# Varying a minibinder against a diguanylate cyclase

The target is a diguanylate cyclase from Paraglaciecola agarilytica.

Target sequence: MIDIDYFKQFNDEYGHLVADDQLKLTASTLKESLHRPTDITARYGGEEFICVLPDTGAEGAKQVAERILRHIRALEIPHKLSPHKYLTVSVGTASIEAKQNYNTDLTALADRNLYKAKNTGRNKAI

Starting binder: SNIWIDIPGMSFKEKRRTVREMAESLGVPVSEFGLDKLAKETPENKEKLKQSIVKLMLIWARQVSQ

A model of the two together, with the target as the first chain:
């Protein structure tokens, strides 16, 4: 689970047209950060993204999350209302074993970790 | 390249329909998602609908990787 940090404030400051362009750039960057043809990237909300990584354990999911963070930071998109001075994202990760039931626990765990990332400074993955 | 899905332009009702269509396309019983219980747009039902979409994405990714 991936959220753009301070995006409401970005949208309010720079306007919808500029914000939409940065959403598209963020989406392209996420897609480029995922290398396998089986990886799925979805935009679920206006600023919320989901990456589904088949056959990827917790360590692999963390490595992908860190790559996403680096790629977004490298864009250096100005965000003067962010404490970080640039547009950043926060990421919550979760992984289950292939033989486990894909129930609500995976999404809930990823959302909980996203919440932690946002509450411990943003611009990070948990 | 990877698979891209763009959901945010969809209403709650359209997202419910998307769950049904994905399940049918993937050969998953639609009854597993309890869509009749998700008729009212509540915060709880929005979360359950997101979980259903994520579950279907996982099933899709597994089928493609096989």
């Amino acid at each position: 689970m991936i959220d753009i940090d301070y995006f409401k404030q970005f949208n309010d400051e720079y306007g919808h047209l500029v914000a939409d362009d940065q959403l598209k750039l963020t989406a392209s960057t996420l897609k480029e950060s995922l290398h396998r043809p089986t990886d799925i990237t979805a935009r679920y909300g206006g600023e919320e993204f989901i990456c589904v990584l088949p056959d990827t354990g917790a360590e692999g999911a963390k490595q992908v999350a860190e790559r996403i963070l680096r790629h977004i930071r490298a864009l250096e998109i100005p965000h003067k209302l962010s404490p970080h001075k640039y547009l950043t994202v926060s990421v919550g990760t979760a992984s289950i074993e292939a033989k486990q039931n894909y129930n609500t626990d995976l999404t809930a765990l990823a959302d909980r970790n996203l919440y932690k990332a946002k509450n411990t400074g943003r611009n990070k993955a948990i | 390249s990877n698979i891209w899905i763009d959901i945010p332009g969809m209403s709650f009702k359209e997202k419910r329909r998307t769950v049904r269509e994905m399940a049918e396309s993937l050969g998953v019983p639609v009854s597993e998602f309890g869509l009749d219980k998700l008729a009212k747009e509540t915060p709880e039902n929005k979360e359950k609908l997101k979980q259903s979409i994520v579950k279907l994405m996982l099933i899709w990714a597994r089928q493609v990787s096989q």

Every structure and every shift in binding described here comes from computation, not from measurement.

## The binder's second helix and opening strand

We begin by changing the binder's glutamate 47 to aspartate, in its second helix. Predicted binding stays about level. The side chain shortens and keeps its charge, but neither design can be placed reliably on the target, so we have no contacts to compare. The starting design remains the incumbent.

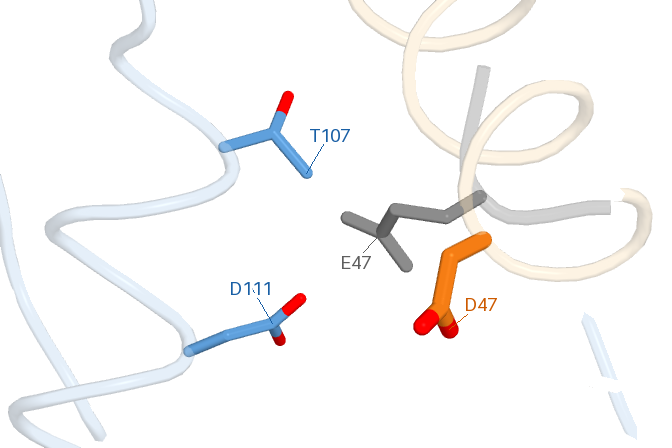
Glutamate 47 to aspartate near target Thr107 and Asp111, with the old side chain gray, the new one orange and target residues blue. Each close-up shows one of several predicted models, with close polar atoms joined by dashes; the text goes by what most predictions agree on, which may be fewer bonds.

Now take isoleucine 5 to valine in the strand, along with glutamate 47 to aspartate, lysine 55 to arginine and alanine 61 to glycine in the helix. Again, no real difference is computed. These mostly conservative changes leave the binding position unresolved, and none is kept.

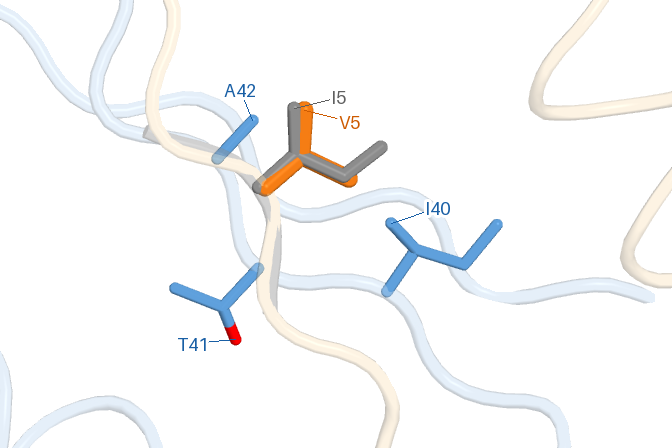
Isoleucine 5 to valine, beside target Ile40, Thr41 and Ala42.

Changing aspartate 6 to threonine, in the strand, is expected to reduce affinity. A negative charge disappears, which may matter, though without a dependable model of either complex, contacts cannot tell us why. Asp6 stays.

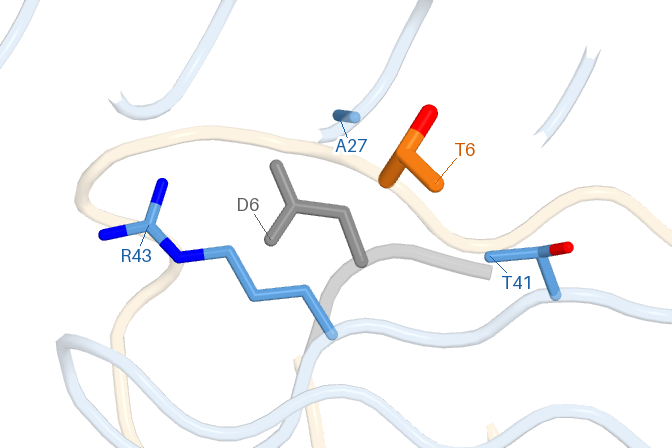
Aspartate 6 to threonine, with target Ala27, Thr41 and Arg43.

What about glutamine 51 to arginine, in the second helix? It is computed to be roughly neutral. The added positive charge does not settle the binder on the target, and the incumbent holds.

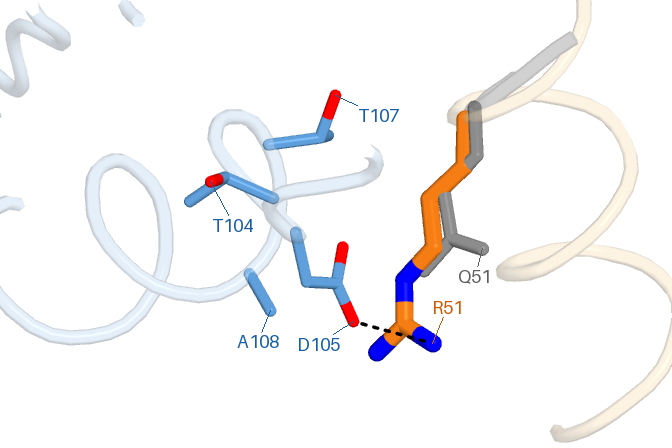
Glutamine 51 to arginine, near target Thr104, Asp105, Thr107 and Ala108.

The next variant pairs serine 1 to alanine with methionine 57 to valine. This is a predicted gain, and both changes enter the new incumbent. We now have a credible complex. Binder Val57, in the second helix, rests against target Ile40 and Val52, while Ala1 only grazes target Arg36 and Pro37. A compact, greasy side chain plausibly suits that hydrophobic patch, although the pair shares the credit.

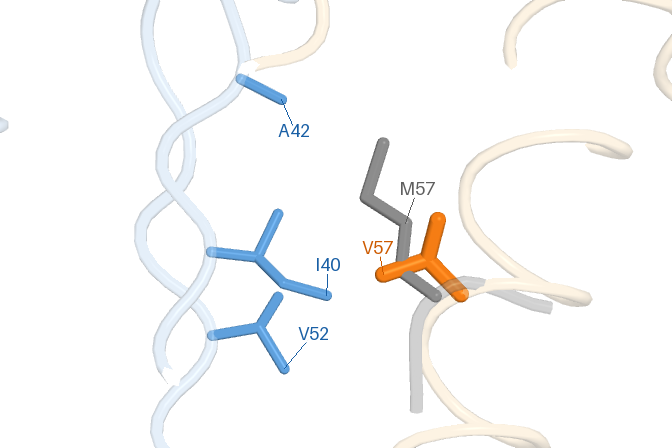
Methionine 57 to valine, facing target Ile40, Ala42 and Val52.

## Along the target's strand, from Ile40 to Arg43

From there we try alanine 1 to serine, tryptophan 4 to tyrosine, tryptophan 60 to tyrosine and arginine 62 to isoleucine. The combination is computed to be favorable and becomes the incumbent.

In the binder's strand, Tyr4 keeps the tryptophan's contacts with target Ala27, Lys31 and Thr41, but gives up Ala42, Arg43 and Phe49. In the helix, Tyr60 stays against target Ile40 and trades packing at Thr38 for a hydrogen bond to that residue's backbone. Binder position 62 meets target Tyr102 either way, and position 1 remains marginal. The smaller rings may fit more comfortably, but no single change is isolated.

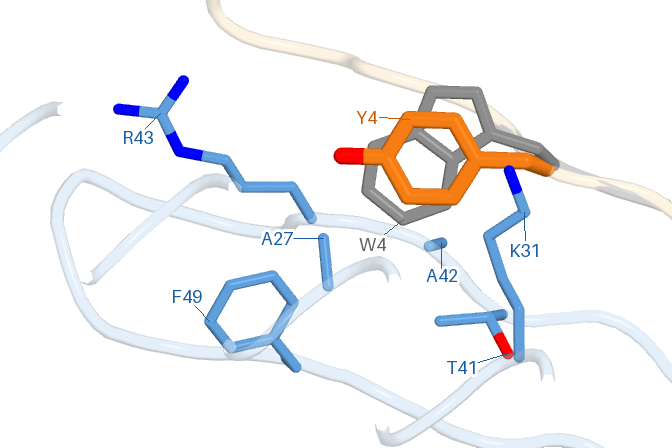
Tryptophan 4 to tyrosine, among target Ala27, Lys31, Thr41, Ala42, Arg43 and Phe49.

Proline 8 to glutamate, in the loop after the binder's strand, is expected to enhance affinity, and we carry it forward. The proline lies against target Arg43, Tyr44 and Gly45. Glutamate keeps the Arg43 and Gly45 contacts and adds a hydrogen bond between its backbone and that of Arg43.

Elsewhere in the binder, Ile7 now meets target Ala42, Glu47 hydrogen-bonds to target Tyr44, and Lys50 bonds to that tyrosine's backbone. Glutamate offers both a backbone NH, which proline lacks, and an acidic side chain near an arginine. My inference is that together they help seat the loop and the helix.

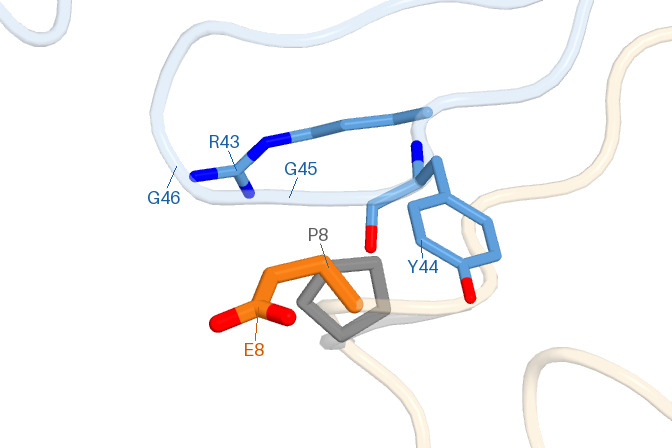
Proline 8 to glutamate, beside target Arg43, Tyr44, Gly45 and Gly46.

Consider isoleucine 3 to glutamine with glutamine 66 to asparagine. Here we get a predicted loss, so neither is retained. Binder position 3 keeps its backbone hydrogen bonds to target Asp39 and Thr41, but the polar glutamine no longer covers Ile40. Position 66 just brushes target Ala98 in both designs. Lost hydrophobic contact is the likelier cause.

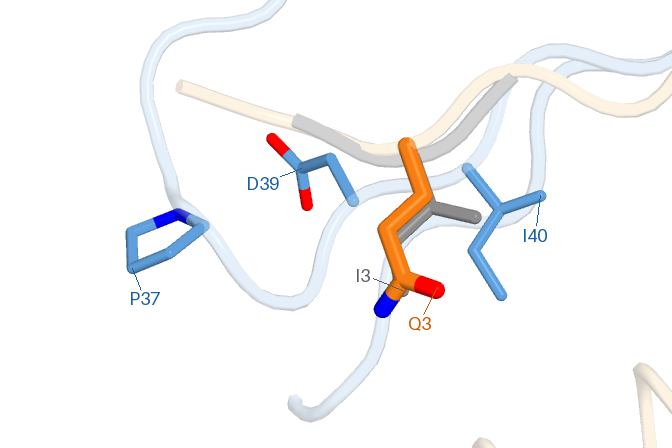
Isoleucine 3 to glutamine, with target Pro37, Asp39 and Ile40.

With tyrosine 4 to valine and valine 54 to leucine, expected affinity is essentially unchanged. Binder Val4 touches target Lys31 but gives up Ala27 and Thr41. The longer Leu54 retains target Tyr44 and Ile50 and also reaches Thr107, while binder Ile7 picks up Tyr44. The changes may offset each other, or each may matter little. We keep the incumbent.

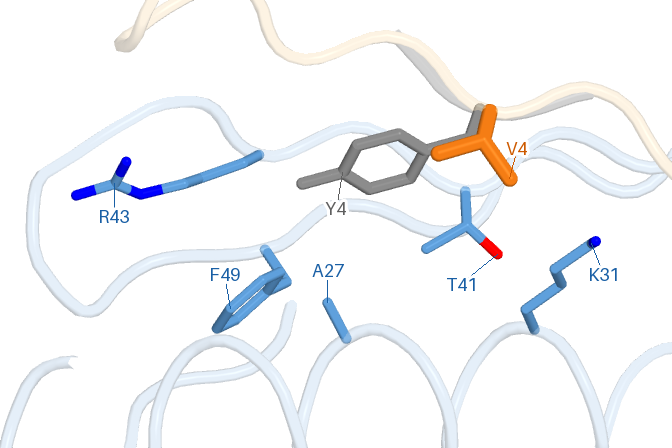
Tyrosine 4 to valine, with target Ala27, Lys31, Thr41, Arg43 and Phe49.

Next come tyrosine 4 to arginine, isoleucine 5 to leucine, glutamate 47 to isoleucine and glutamine 66 to glutamate. The set is computed to be strongly unfavorable and is discarded. The binder no longer has a reliable position, so we can only reason from the incumbent. Arginine would put a positive charge beside target Lys31. Leucine reshapes a residue that covers target Ile40 and pairs with the backbones of Thr41 and Arg43. Isoleucine cannot reproduce the hydrogen bond from binder Glu47 to target Tyr44. Any of these could contribute.

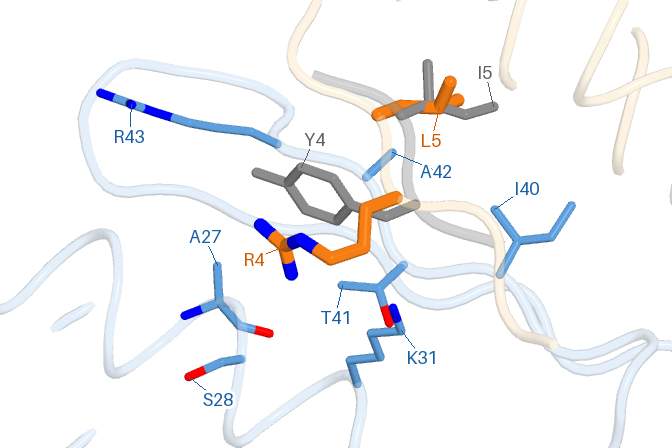
Tyrosine 4 to arginine and isoleucine 5 to leucine, near target Ala27, Lys31, Ile40, Thr41 and Arg43.

Another variant combines isoleucine 3 to proline, isoleucine 7 to methionine, lysine 13 to glutamate and valine 57 to methionine. A large predicted loss follows, and the incumbent stands. Binder Pro3 still touches target Ile40 and bonds to Thr41, but the backbone bond to Asp39 goes, as fits a residue without an NH. Met7 shifts from target Ala42 to Tyr44, Met57 adds Ala42 and Ile50 to its contacts, and position 13 stays clear of the target.

Binder Glu8 even gains a salt bridge to target Arg43, while binder Asn2, Ile5 and Asp6 each lose packing. Extra contacts apparently cannot make up for a disturbed strand.

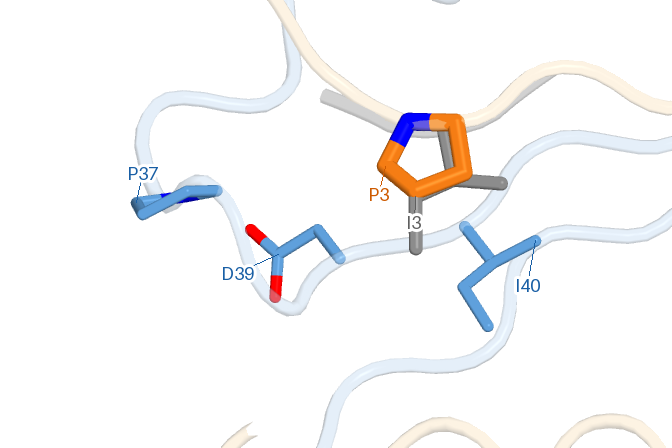
Isoleucine 3 to proline, beside target Pro37, Asp39 and Ile40.

## The flanking loops and the helix face

Now we change glutamate 8 to proline, leucine 58 to tyrosine, tyrosine 60 to serine and isoleucine 62 to glutamate. This is expected to reduce affinity sharply, and nothing is kept. No trustworthy complex emerges. Proline undoes the earlier favorable change at binder position 8, tyrosine may crowd target Val52 where leucine fits, and serine is probably too small to cover target Ile40. The incumbent's Ile62 only skims target Ala98 and Asn101, making it a less obvious suspect.

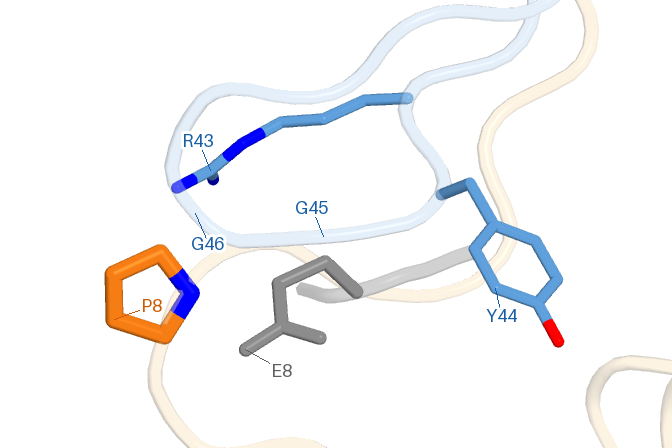
Glutamate 8 to proline, with the variant overlaid on the incumbent's pose, near target Arg43, Tyr44, Gly45 and Gly46.

Take isoleucine 3 to proline again, this time with valine 28 to leucine, glycine 34 to leucine and glutamine 51 to glutamate. The result is computed to be highly unfavorable, so we drop it. Binder positions 28 and 34 make no lasting target contact, and 51 scarcely reaches target Tyr44. Pro3 again forfeits the backbone bond to target Asp39. Binder Asn2 and Tyr4 gain contacts with target Pro37 and Arg43, respectively, while binder Val64 leaves target Pro54. The recurring proline is suspicious, though replacing a loop glycine could also strain the binder's fold.

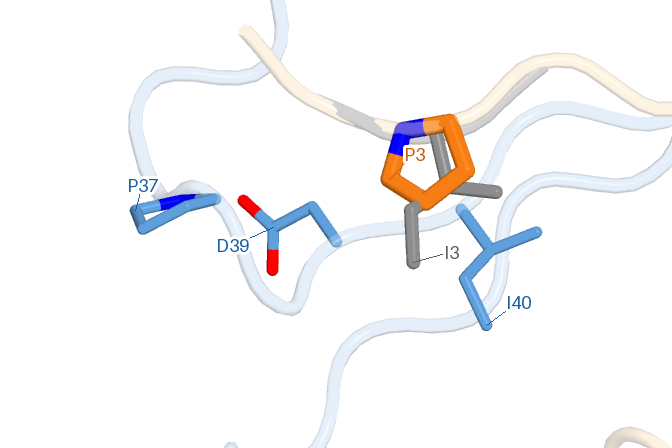
Isoleucine 3 to proline in this variant, with target Pro37, Asp39 and Ile40.

Valine 57 to isoleucine together with isoleucine 62 to arginine leaves predicted binding about where it was. Binder Ile57 covers target Ile40 and Val52 just as valine does, and Arg62 reaches target Tyr102. Meanwhile binder Ile7 gains target Tyr44, and binder Ile5 loses Ile40. The helix seems to tolerate both changes, but the incumbent stays.

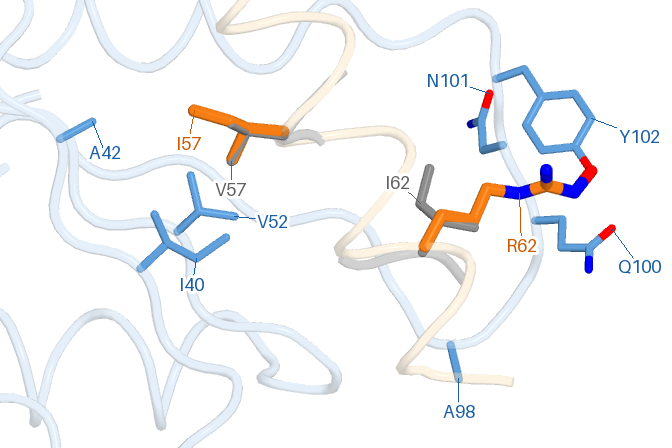
Valine 57 to isoleucine and isoleucine 62 to arginine, with target Ile40, Val52, Ala98, Asn101 and Tyr102.

We turn to asparagine 2 to serine, glutamate 8 to arginine, glutamine 51 to methionine and alanine 61 to proline. The predicted loss is severe, and the variant is set aside. Its placement is uncertain, which leaves several possible explanations. Serine may not reach the backbones of target Lys31 and Leu34 as asparagine does. Arginine brings a like charge toward target Arg43. Proline could kink the binder's helix where Ala61 meets target Pro54.

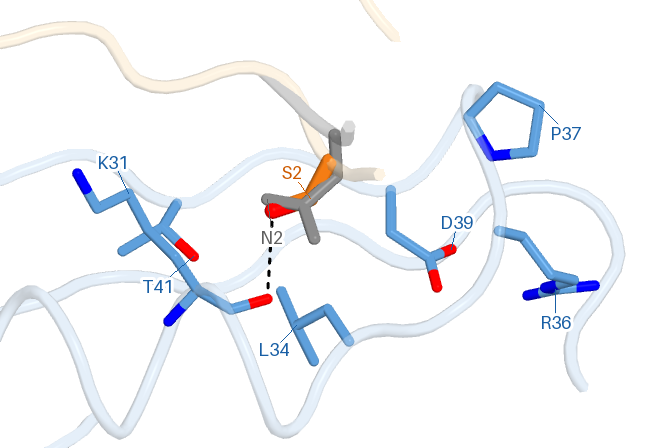
Asparagine 2 to serine, near target Lys31, Leu34, Arg36, Pro37, Asp39 and Thr41.

Asparagine 2 to lysine with alanine 61 to isoleucine is expected to reduce affinity greatly, and neither is adopted. Binder Lys2 loses the hydrogen bonds to target Lys31 and Leu34 and only brushes Pro37 and Asp39. Binder Ser1 takes up backbone bonds to Lys31 and Leu34, but Ile3 loses its bond to Asp39. The bulkier Ile61 reaches target Ile40 and Val52 as well as Pro54, while binder Val57 and Leu58 lose Val52. This suggests a disturbed strand entrance and a helix wedged away by added bulk.

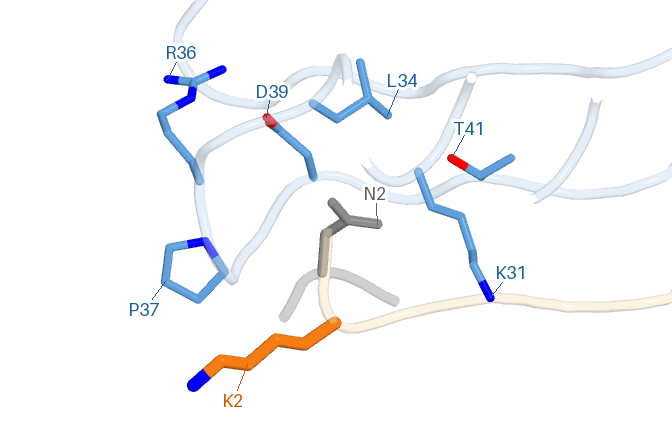
Asparagine 2 to lysine, near target Lys31, Leu34, Arg36, Pro37, Asp39 and Thr41.

Glutamate 8 to alanine, on its own, is computed to be strongly unfavorable, so glutamate stays. Binder Ala8 keeps the backbone bond to target Arg43 and the contacts with Arg43 and Gly45, so its own contacts do not explain the loss. Elsewhere, binder Glu47 and Lys50 lose their hydrogen bonds to target Tyr44, and Ile7 moves from Ala42 to Tyr44. New contacts from binder Ile5 to target Ala42 and from binder Lys15 to the Tyr44 backbone do not compensate. A backbone NH appears insufficient here. The glutamate side chain seems to matter, perhaps through its charge.

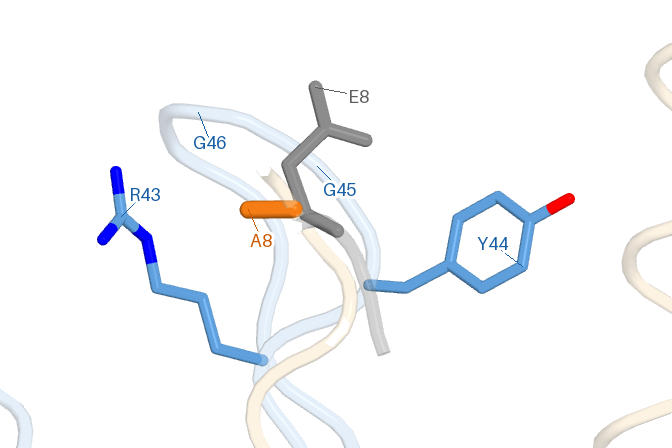
Glutamate 8 to alanine, beside target Arg43, Tyr44, Gly45 and Gly46.

## The whole interface

The best design overall is the incumbent established by proline 8 to glutamate. It also carries tryptophan 4 to tyrosine, methionine 57 to valine, tryptophan 60 to tyrosine and arginine 62 to isoleucine. Its predicted binding is far better than the start's, and its interface is modelled with confidence.

Final binder: SNIYIDIEGMSFKEKRRTVREMAESLGVPVSEFGLDKLAKETPENKEKLKQSIVKLVLIYAIQVSQ

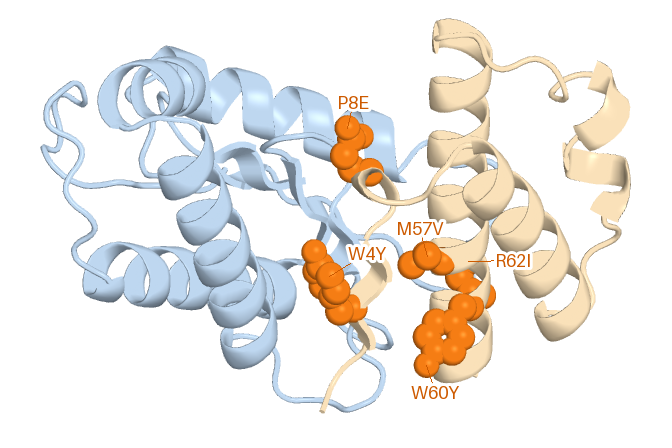
The final complex, with the target pale blue, the binder pale orange and side chains that differ from the start as orange spheres.

So what does this target want? The predictions favor a binder strand that pairs its backbone with target residues from Asp39 to Arg43. On the binder, they favor asparagine at 2 to bond with the backbones of target Lys31 and Leu34, and hydrophobic residues at 3, 5 and 7 to cover target Ile40 and Ala42. Tyrosine suits position 4, although valine is tolerated alongside Leu54. Acidic residues are favored at 6, which forms a salt bridge with target Arg43, and at 8, where the single changes give the clearest evidence.

They also favor a helix that offers hydrogen bonds to target Tyr44 from binder Glu47 and Lys50, and to the Asp55 backbone from binder Ser65. Its hydrophobic face spans target Ile40, Ile50, Val52 and Pro54, using medium-sized aliphatic side chains at binder positions 54, 57, 58 and 64, tyrosine at 60 and a small residue at 61.

The predictions argue against proline or alanine at binder position 8 and threonine at 6. More tentatively, since these come in combinations, they disfavor proline or a polar residue at 3, replacing Asn2, positive charge at 4 or 8, and bulk or proline at 61.